# Editing a minibinder against a Klebsiella LysR regulator

The target was a LysR family transcriptional regulator from Klebsiella pneumoniae, possibly just one domain of it. The site combined a helical surface with neighboring strands and loops.

Target sequence: MNNALYNQIRIFQSIAREGNISAAARKLEITPPSVSNALRLLEEHIGHPLFVRTTRRIELTETGQQLLEQTAAAVETLEKSLEIIRGPEIRSPPGQ

Starting binder, 90 residues: MSLAEQLDELLEALLKPFEKNKDIAYGLTRFAISIDDVVATNDAKQAKIAYKAYQKFMKVLEKNGVKLSKKVKKILKSLADDLKKIIKRQ

The predicted pose of the binder on its target:
């Protein structure tokens, strides 16, 4: 998987979780135009829209739902692998 | 009226009538996202992107034979004019 496509999928999943591009942007610590551009590029790659806008939210299309289901396990596995390697978080003493 | 308020009125007029027309729903979604980006940045680059999305949306409406009410035509023109103003500030 190339880095751009992986990042676009991660951004797509954040949009799906938040239902809002601005909220996804805040969570990912990037700008809203960066989120919307990543979504556009992913939709161009897949050839199908992944979301439909409602009033204040966006919702998955059928293709978007399929993509979320197909990729959710893969991203979860990657995130869990990082947690296993890093180990349980133990708070450092203040002032370090 | 702000871009956000104009967009809300546009969505209120067009979402339900065209919810099952994929071309229109997608074009409207792309246009709406582009307007949100302009609101967030007030940036000429984003306004140019939004103006292109407006043009594509108008072509989608024409392709699908949509007859627009006078109110919707006015909202679309106002949005386009506001985008042009932002573009020209650079």
């Amino acid at each position: 998987m190339n880095n751009a496509l992986y990042n676009q999928i991660r951004i797509f999943q954040s949009i799906a979780r938040e239902g809002n591009i601005s909220a996804a942007a805040r969570k990912l610590e990037i700008t809203p135009p960066s989120v919307s551009n990543a979504l556009r590029l992913l939709e161009e790659h897949i050839g199908h829209p992944l979301f439909v806008r409602t009033t204040r939210r966006i919702e998955l299309t059928e293709t978007g739902q399929q993509l979320l289901e197909q990729t959710a396990a893969a991203v979860e596995t990657l995130e869990k692998s990082l947690e296993i390697i890093r180990g349980p978080e133990i708070r450092s003493p203040p002032g370090q | 009226m702000s871009l956000a308020e104009q967009l809300d009125e546009l969505l209120e007029a067009l979402l339900k009538p065209f919810e099952k027309n994929k071309d229109i729903a997608y074009g409207l979604t792309r246009f709406a996202i582009s307007i949100d980006d302009v609101v967030a940045t007030n940036d000429a680059k984003q306004a140019k992107i939004a103006y292109k999305a407006y043009q594509k949306f108008m072509k989608v409406l024409e392709k699908n034979g949509v007859k627009l009410s006078k109110k919707v035509k006015k909202i679309l023109k106002s949005l386009a004019d506001d985008l042009k103003k932002i573009i020209k500030r650079q």

Every structure here, and every gain or loss in binding, was a computational estimate rather than a measurement. Each variant was built on the best design so far, the current lead. Residues belong to the binder unless identified as the target's.

## Glu12 to Asp, Arg30 to Trp

With aspartate in place of Glu12 and tryptophan in place of Arg30, the variant was predicted to outperform the starting binder. Arg30, in helix 2, had faced a like charge in the target's Arg40. Tryptophan removed that likely repulsion, lay against the target's Ser36, Leu39 and Arg40, and hydrogen-bonded to its Glu43. In helix 1, Asp12 gained a salt bridge to the target's Arg56. Either edit could have helped, and both were kept.

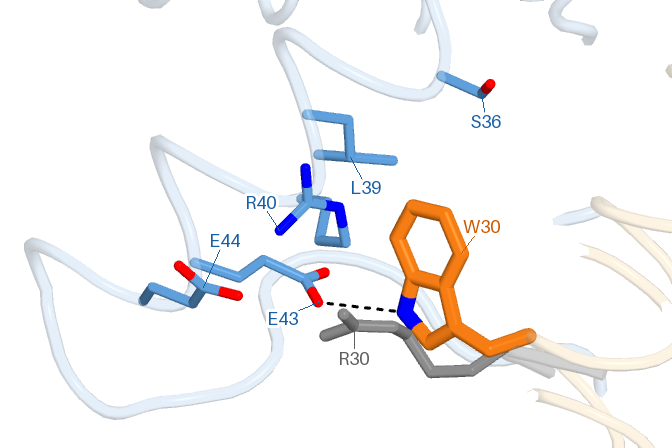
Arg30 to Trp near the target's Ser36, Leu39, Arg40 and Glu43, with the old side chain gray, the new orange and target residues blue. The close-ups each come from a single predicted structure, whose polar contacts are dashed; the description keeps to bonds found in a majority of the models.

## Asp8 to Phe, Asp12 to Glu, Ile33 to Leu

In simulations, phenylalanine in place of Asp8, glutamate in place of Asp12 and leucine in place of Ile33 made binding far less favorable. No reliable pose emerged. Both aspartates had paired with the target's Arg56, which phenylalanine could not do by charge, while Ile33 had touched the target's Ile21.

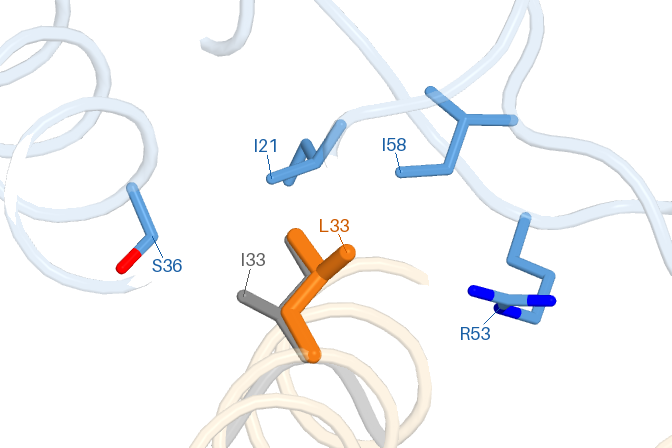
Ile33 to Leu, overlaid on the earlier pose, near the target's Ile21 and Ile58.

## Asp8 to Glu, Ala25 to Gln, Ile49 to Lys

Glutamate in place of Asp8, glutamine in place of Ala25 and lysine in place of Ile49 were flagged for a predicted affinity gain. Positions 8 and 12 exchanged their salt bridges with the target's Arg56 for contacts with its Thr55, Asp12 through a hydrogen bond. Position 25 still only grazed the target's Val52, and position 49 made no lasting contact. The contacts did not clearly explain the gain. All three edits were carried forward.

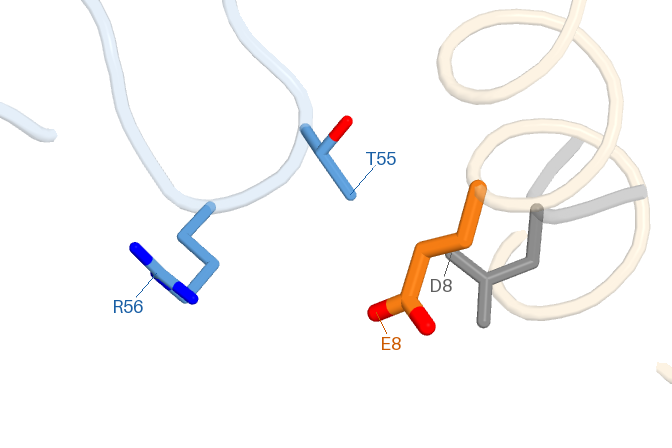
Asp8 to Glu beside the target's Thr55 and Arg56.

## Asp12 to Leu, Tyr26 to Asp, Ile33 to Val

The next variant had leucine in place of Asp12, aspartate in place of Tyr26 and valine in place of Ile33. Its computed affinity fell sharply, and its placement was uncertain. The edits removed a hydrogen-bonding group and the ring resting on the target's Pro49, and shortened the side chain meeting its Ile21 and Ile58.

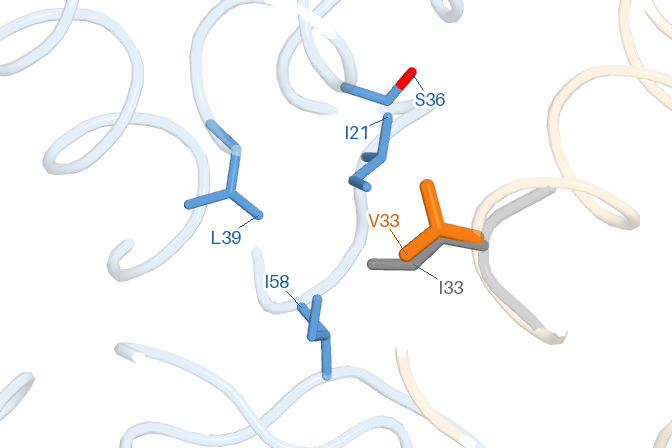
Ile33 to Val, overlaid on the earlier pose, near the target's Ile21 and Ile58.

## Ala32 to Gln, Thr41 to Ile, Gln46 to Ile

Glutamine in place of Ala32, with isoleucine in place of both Thr41 and Gln46, gave a weaker predicted hit than the current lead. Gln32 added a hydrogen bond to the target's Arg53, and both isoleucines touched its Pro33. However, helix 1 lost its contacts with the target's Thr55, perhaps outweighing the additions.

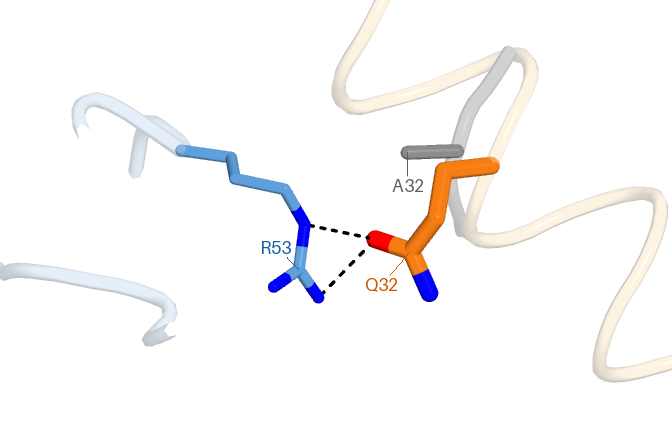
Ala32 to Gln beside the target's Arg53.

## Leu15 to Pro, Asp37 to Glu

Against the current lead, proline in place of Leu15 and glutamate in place of Asp37 were modelled as much weaker. Position 15 lost touch with the target's Thr54, and proline may have distorted helix 1. Glu37 kept the hydrogen bond to the target's Ser36 but no longer rested on its Pro33.

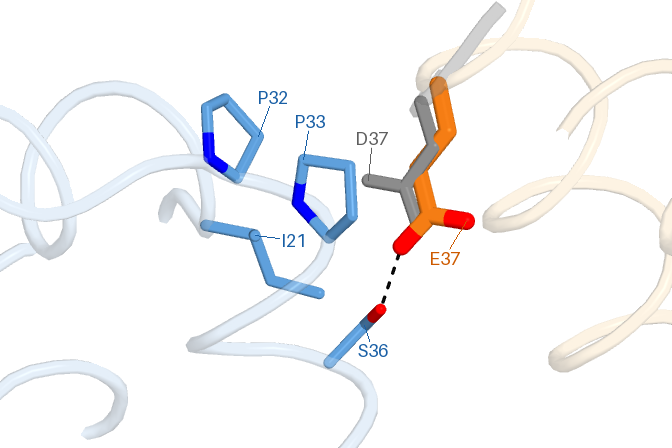
Asp37 to Glu near the target's Pro33 and Ser36.

## Asp37 to Val, Ala40 to Arg

With valine in place of Asp37 and arginine in place of Ala40, the current lead was expected to remain by far the better binder. The variant had no dependable pose. Valine could not keep the hydrogen bond to the target's Ser36, and arginine put a long, charged chain where a methyl group had met the target's Pro32.

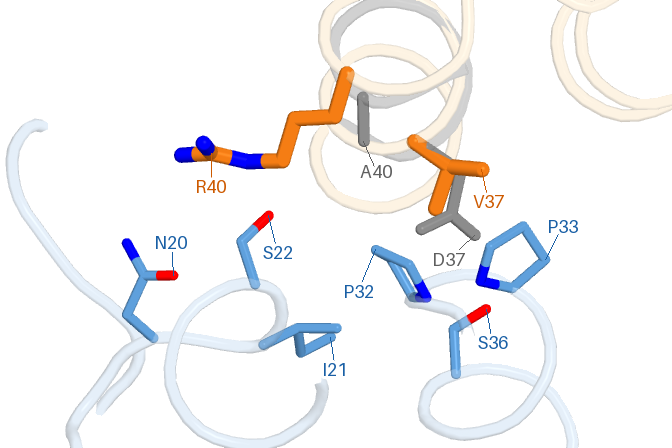
Asp37 to Val and Ala40 to Arg, overlaid on the earlier pose, near the target's Pro32, Pro33 and Ser36.

## Leu7 to Asp, Asp37 to Tyr

The simulated complex was far less favorable with aspartate in place of Leu7 and tyrosine in place of Asp37. No convincing arrangement was found. Leu7 had only brushed the target's Arg53, but may have supported the binder's fold. Tyrosine may have been too bulky beside the target's Pro33.

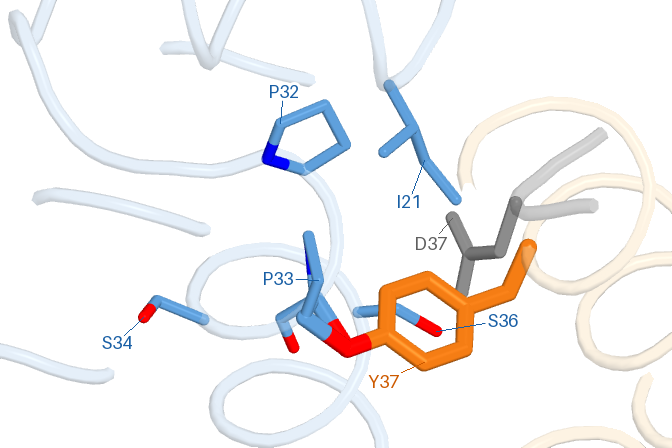
Asp37 to Tyr near the target's Pro32, Pro33 and Ser36.

## Leu11 to Met, Asp37 to Val

Methionine in place of Leu11 and valine in place of Asp37 registered a predicted rise in affinity. Val37 traded the hydrogen bond to the target's Ser36 for contact with both Pro32 and Pro33, whose nonpolar rings suit a compact hydrophobic partner. Met11 kept the target's Arg53 and shifted from its Thr55 to Thr54. Glu8 now formed a salt bridge with that Arg53 and a hydrogen bond to the backbone of the target's Arg56.

Both edits joined the current lead. Valine's presence here suggested that arginine at binder position 40 had caused the earlier loss.

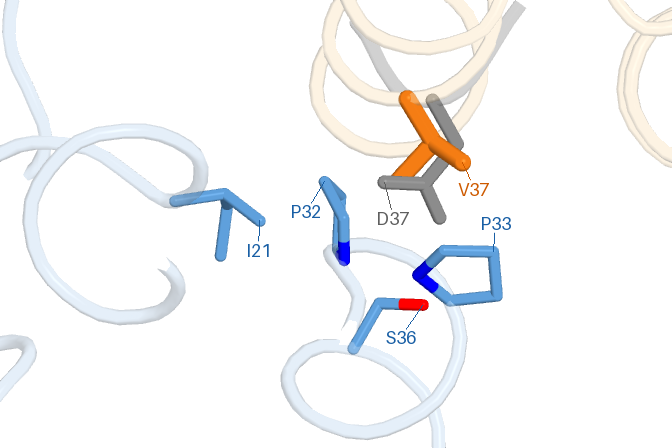
Asp37 to Val near the target's Pro32, Pro33 and Ser36.

## Glu8 to Arg, Val37 to Phe

Then came arginine in place of Glu8 and phenylalanine in place of Val37. Predicted affinity dropped steeply, with no trustworthy pose. Arg8 would have brought positive charge toward the target's Arg53 and Arg56, while Phe37, like tyrosine before it, may have crowded the prolines.

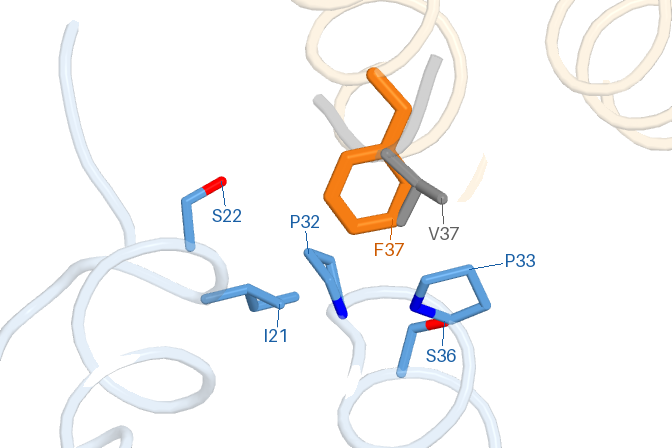
Val37 to Phe near the target's Pro32 and Pro33.

## Leu15 to Gly, Trp30 to Arg

The binder with glycine in place of Leu15 and arginine in place of Trp30 was a weaker computed hit. Glycine gave up contact with the target's Thr54 and Thr55. Arg30 formed a salt bridge with the target's Glu43, but again faced its positively charged Arg40 and covered less surface than tryptophan.

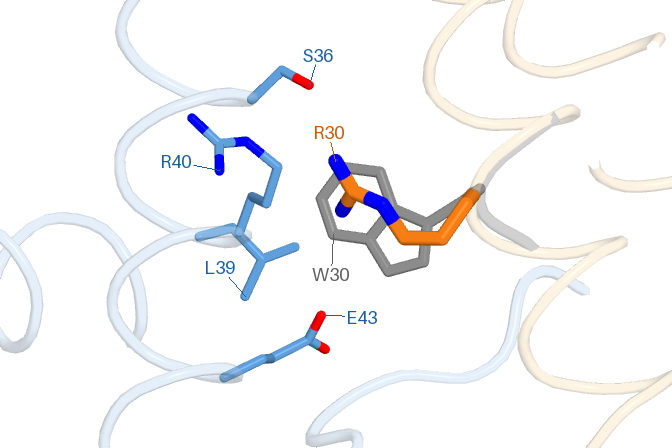
Trp30 to Arg near the target's Arg40 and Glu43.

## Leu15 to Glu, Asp36 to Trp, Val37 to Ile

Compared with the current lead, glutamate in place of Leu15, tryptophan in place of Asp36 and isoleucine in place of Val37 were predicted to bind far more weakly. The pose was unresolved. Removing Asp36's salt bridge to the target's Arg53 was one plausible cause, and putting a charge at Leu15's packing position was another.

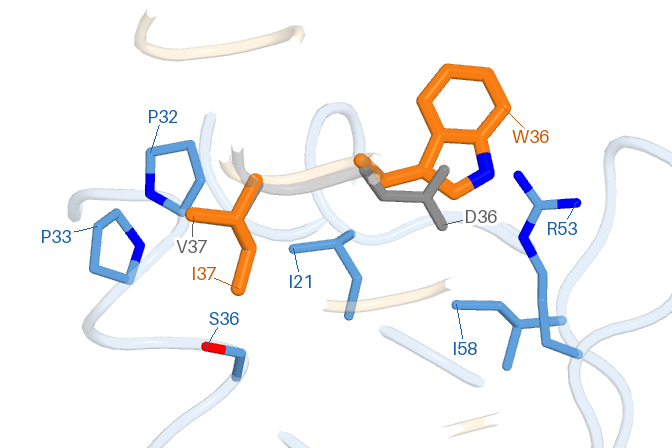
Asp36 to Trp and Val37 to Ile, overlaid on the earlier pose, near the target's Pro32, Pro33 and Arg53.

## Met11 to Thr, Ala32 to Tyr

Given threonine in place of Met11 and tyrosine in place of Ala32, the variant was expected to trail the current lead badly. The short threonine lost methionine's contacts with the target's Arg53 and Thr54. Tyr32 still touched that arginine, but its bulk brought no new partner.

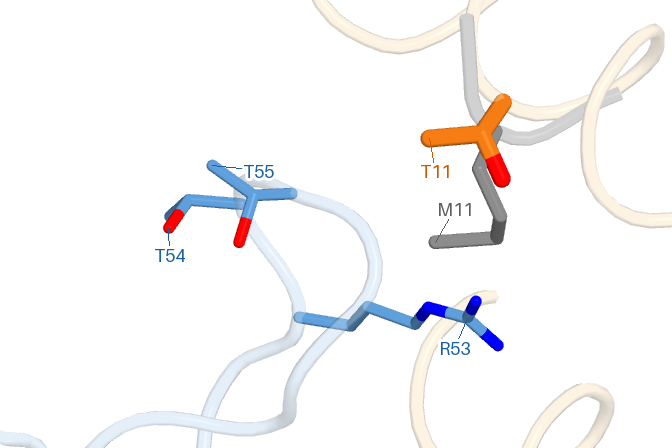
Met11 to Thr near the target's Arg53 and Thr54.

## Leu7 to Phe, Glu8 to Asp

In simulations, phenylalanine in place of Leu7 and aspartate in place of Glu8 bound much less favorably. Phe7 remained peripheral. Asp8 kept the salt bridge to the target's Arg53 but lost its Arg56, suggesting that reach mattered alongside charge.

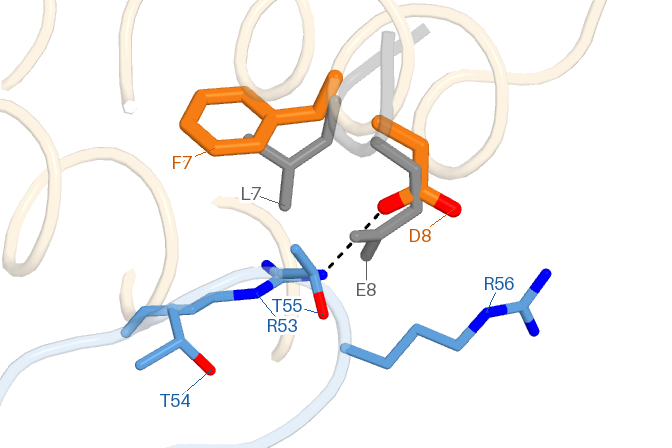
Leu7 to Phe and Glu8 to Asp near the target's Arg53 and Arg56.

## Ile33 to Asp, Gln46 to Val

Aspartate in place of Ile33 and valine in place of Gln46 were flagged for a large predicted loss. Asp33 gained a salt bridge to the target's Arg53 but lost its Ile58, and the binder shifted. A charge probably suited this hydrophobic patch poorly. Val46, in helix 3, still touched the target's Pro33.

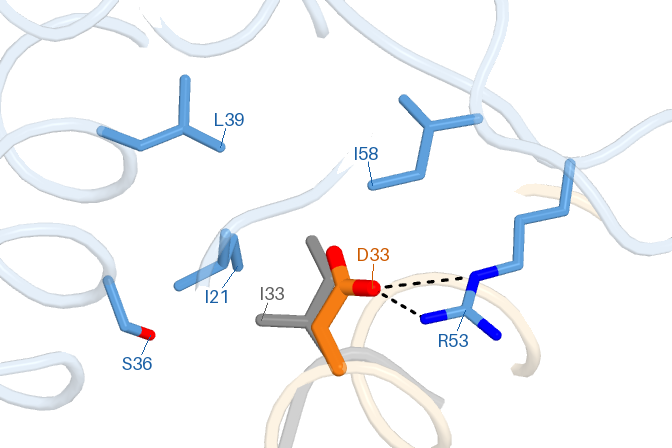
Ile33 to Asp near the target's Ile21, Arg53 and Ile58.

## Trp30 to Met, Ala40 to Gln

Another variant carried methionine in place of Trp30 and glutamine in place of Ala40. Its modelled affinity was greatly lowered. Methionine merely skimmed the target's Glu43, surrendering tryptophan's broad contact and hydrogen bond. Gln40 added contact with the target's Ser22, apparently without compensating.

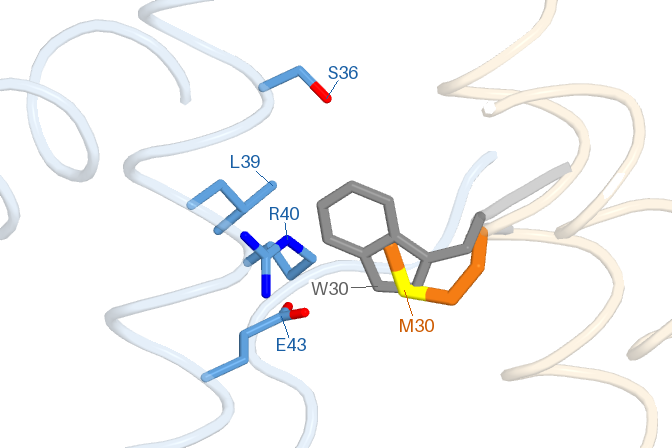
Trp30 to Met near the target's Ser36, Leu39, Arg40 and Glu43.

## Glu8 to Asn, Ala32 to Val

Asparagine in place of Glu8 and valine in place of Ala32 made a far weaker predicted hit. The shorter, neutral Asn8 held neither of the target's Arg53 and Arg56, and Asp12 lost its hydrogen bond to the target's Thr55. Val32 simply preserved alanine's contact.

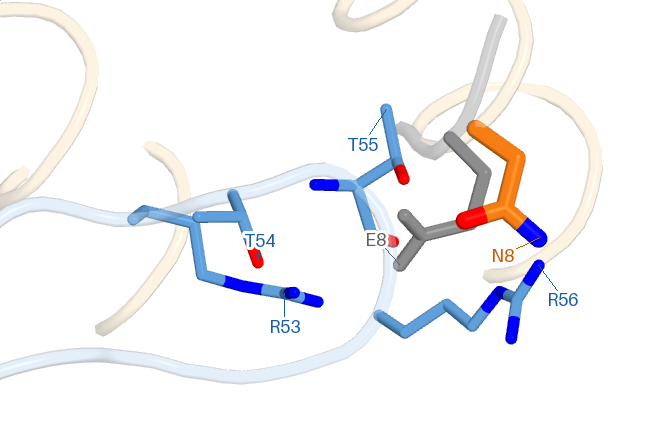
Glu8 to Asn near the target's Arg53 and Arg56.

## Ile33 to Val, Asp36 to Glu

Set against the current lead, valine in place of Ile33 and glutamate in place of Asp36 were computed to be much weaker. Val33 reached the target's Ile21 but no longer its Ile58. Glu36 retained the salt bridge to the target's Arg53, yet helix 1 lost contacts. Even these conservative edits seemed to disturb a close fit.

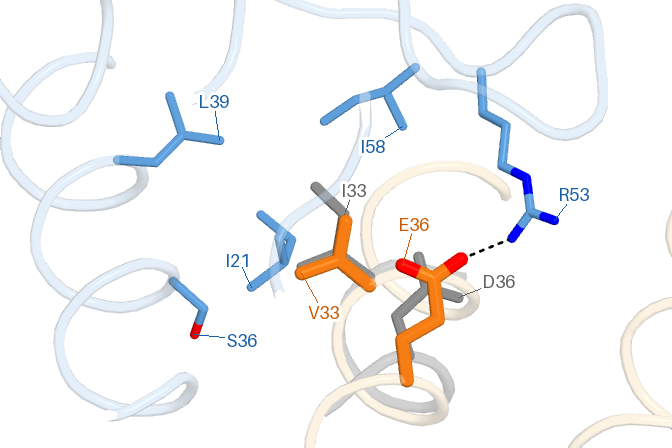
Ile33 to Val and Asp36 to Glu near the target's Ile21, Arg53 and Ile58.

## Glu8 to Gly, Ala32 to Ser

With glycine in place of Glu8 and serine in place of Ala32, the current lead was predicted to stay the better binder. Gly8 lost the links to both target arginines, while Ser32 still touched the target's Arg53. The contacts did not explain why this cost less than the asparagine and valine pair.

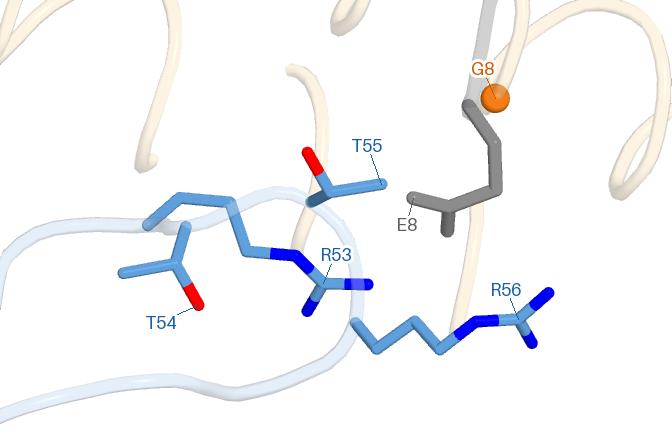
Glu8 to Gly near the target's Arg53 and Arg56.

## What the predictions favored

The best design was the variant that introduced Met11 and Val37, retaining Glu8, Asp12, Gln25, Trp30 and Lys49. It had a confidently modelled interface and was predicted to bind far better than the start.

Final sequence: MSLAEQLEELMDALLKPFEKNKDIQYGLTWFAISIDVVVATNDAKQAKKAYKAYQKFMKVLEKNGVKLSKKVKKILKSLADDLKKIIKRQ

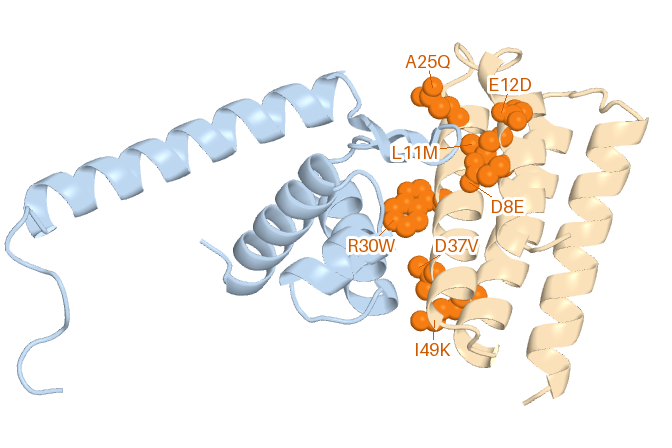
The final complex, with the target pale blue, the binder pale orange and changed side chains as orange spheres.

Because edits came in groups, individual preferences remained inferences. Around the target's Arg53, the predictions favored acidic partners of suitable length: glutamate at binder position 8 and aspartate at 36. Met11, Asp12 and Leu15 engaged the adjoining strand and loop, while Thr29, never edited, hydrogen-bonded to that arginine's backbone.

On the target's helices, they favored a broad, hydrogen-bonding tryptophan at binder position 30, isoleucine at 33 bridging the target's Ile21 and Ile58, and compact Val37 and Ala40 against its prolines. They disfavored positive charge at binder positions 8 and 30, aromatic bulk at 37, anything larger than alanine at 32 or 40, and loss of the hydrophobic side chains at 11, 15 and 33.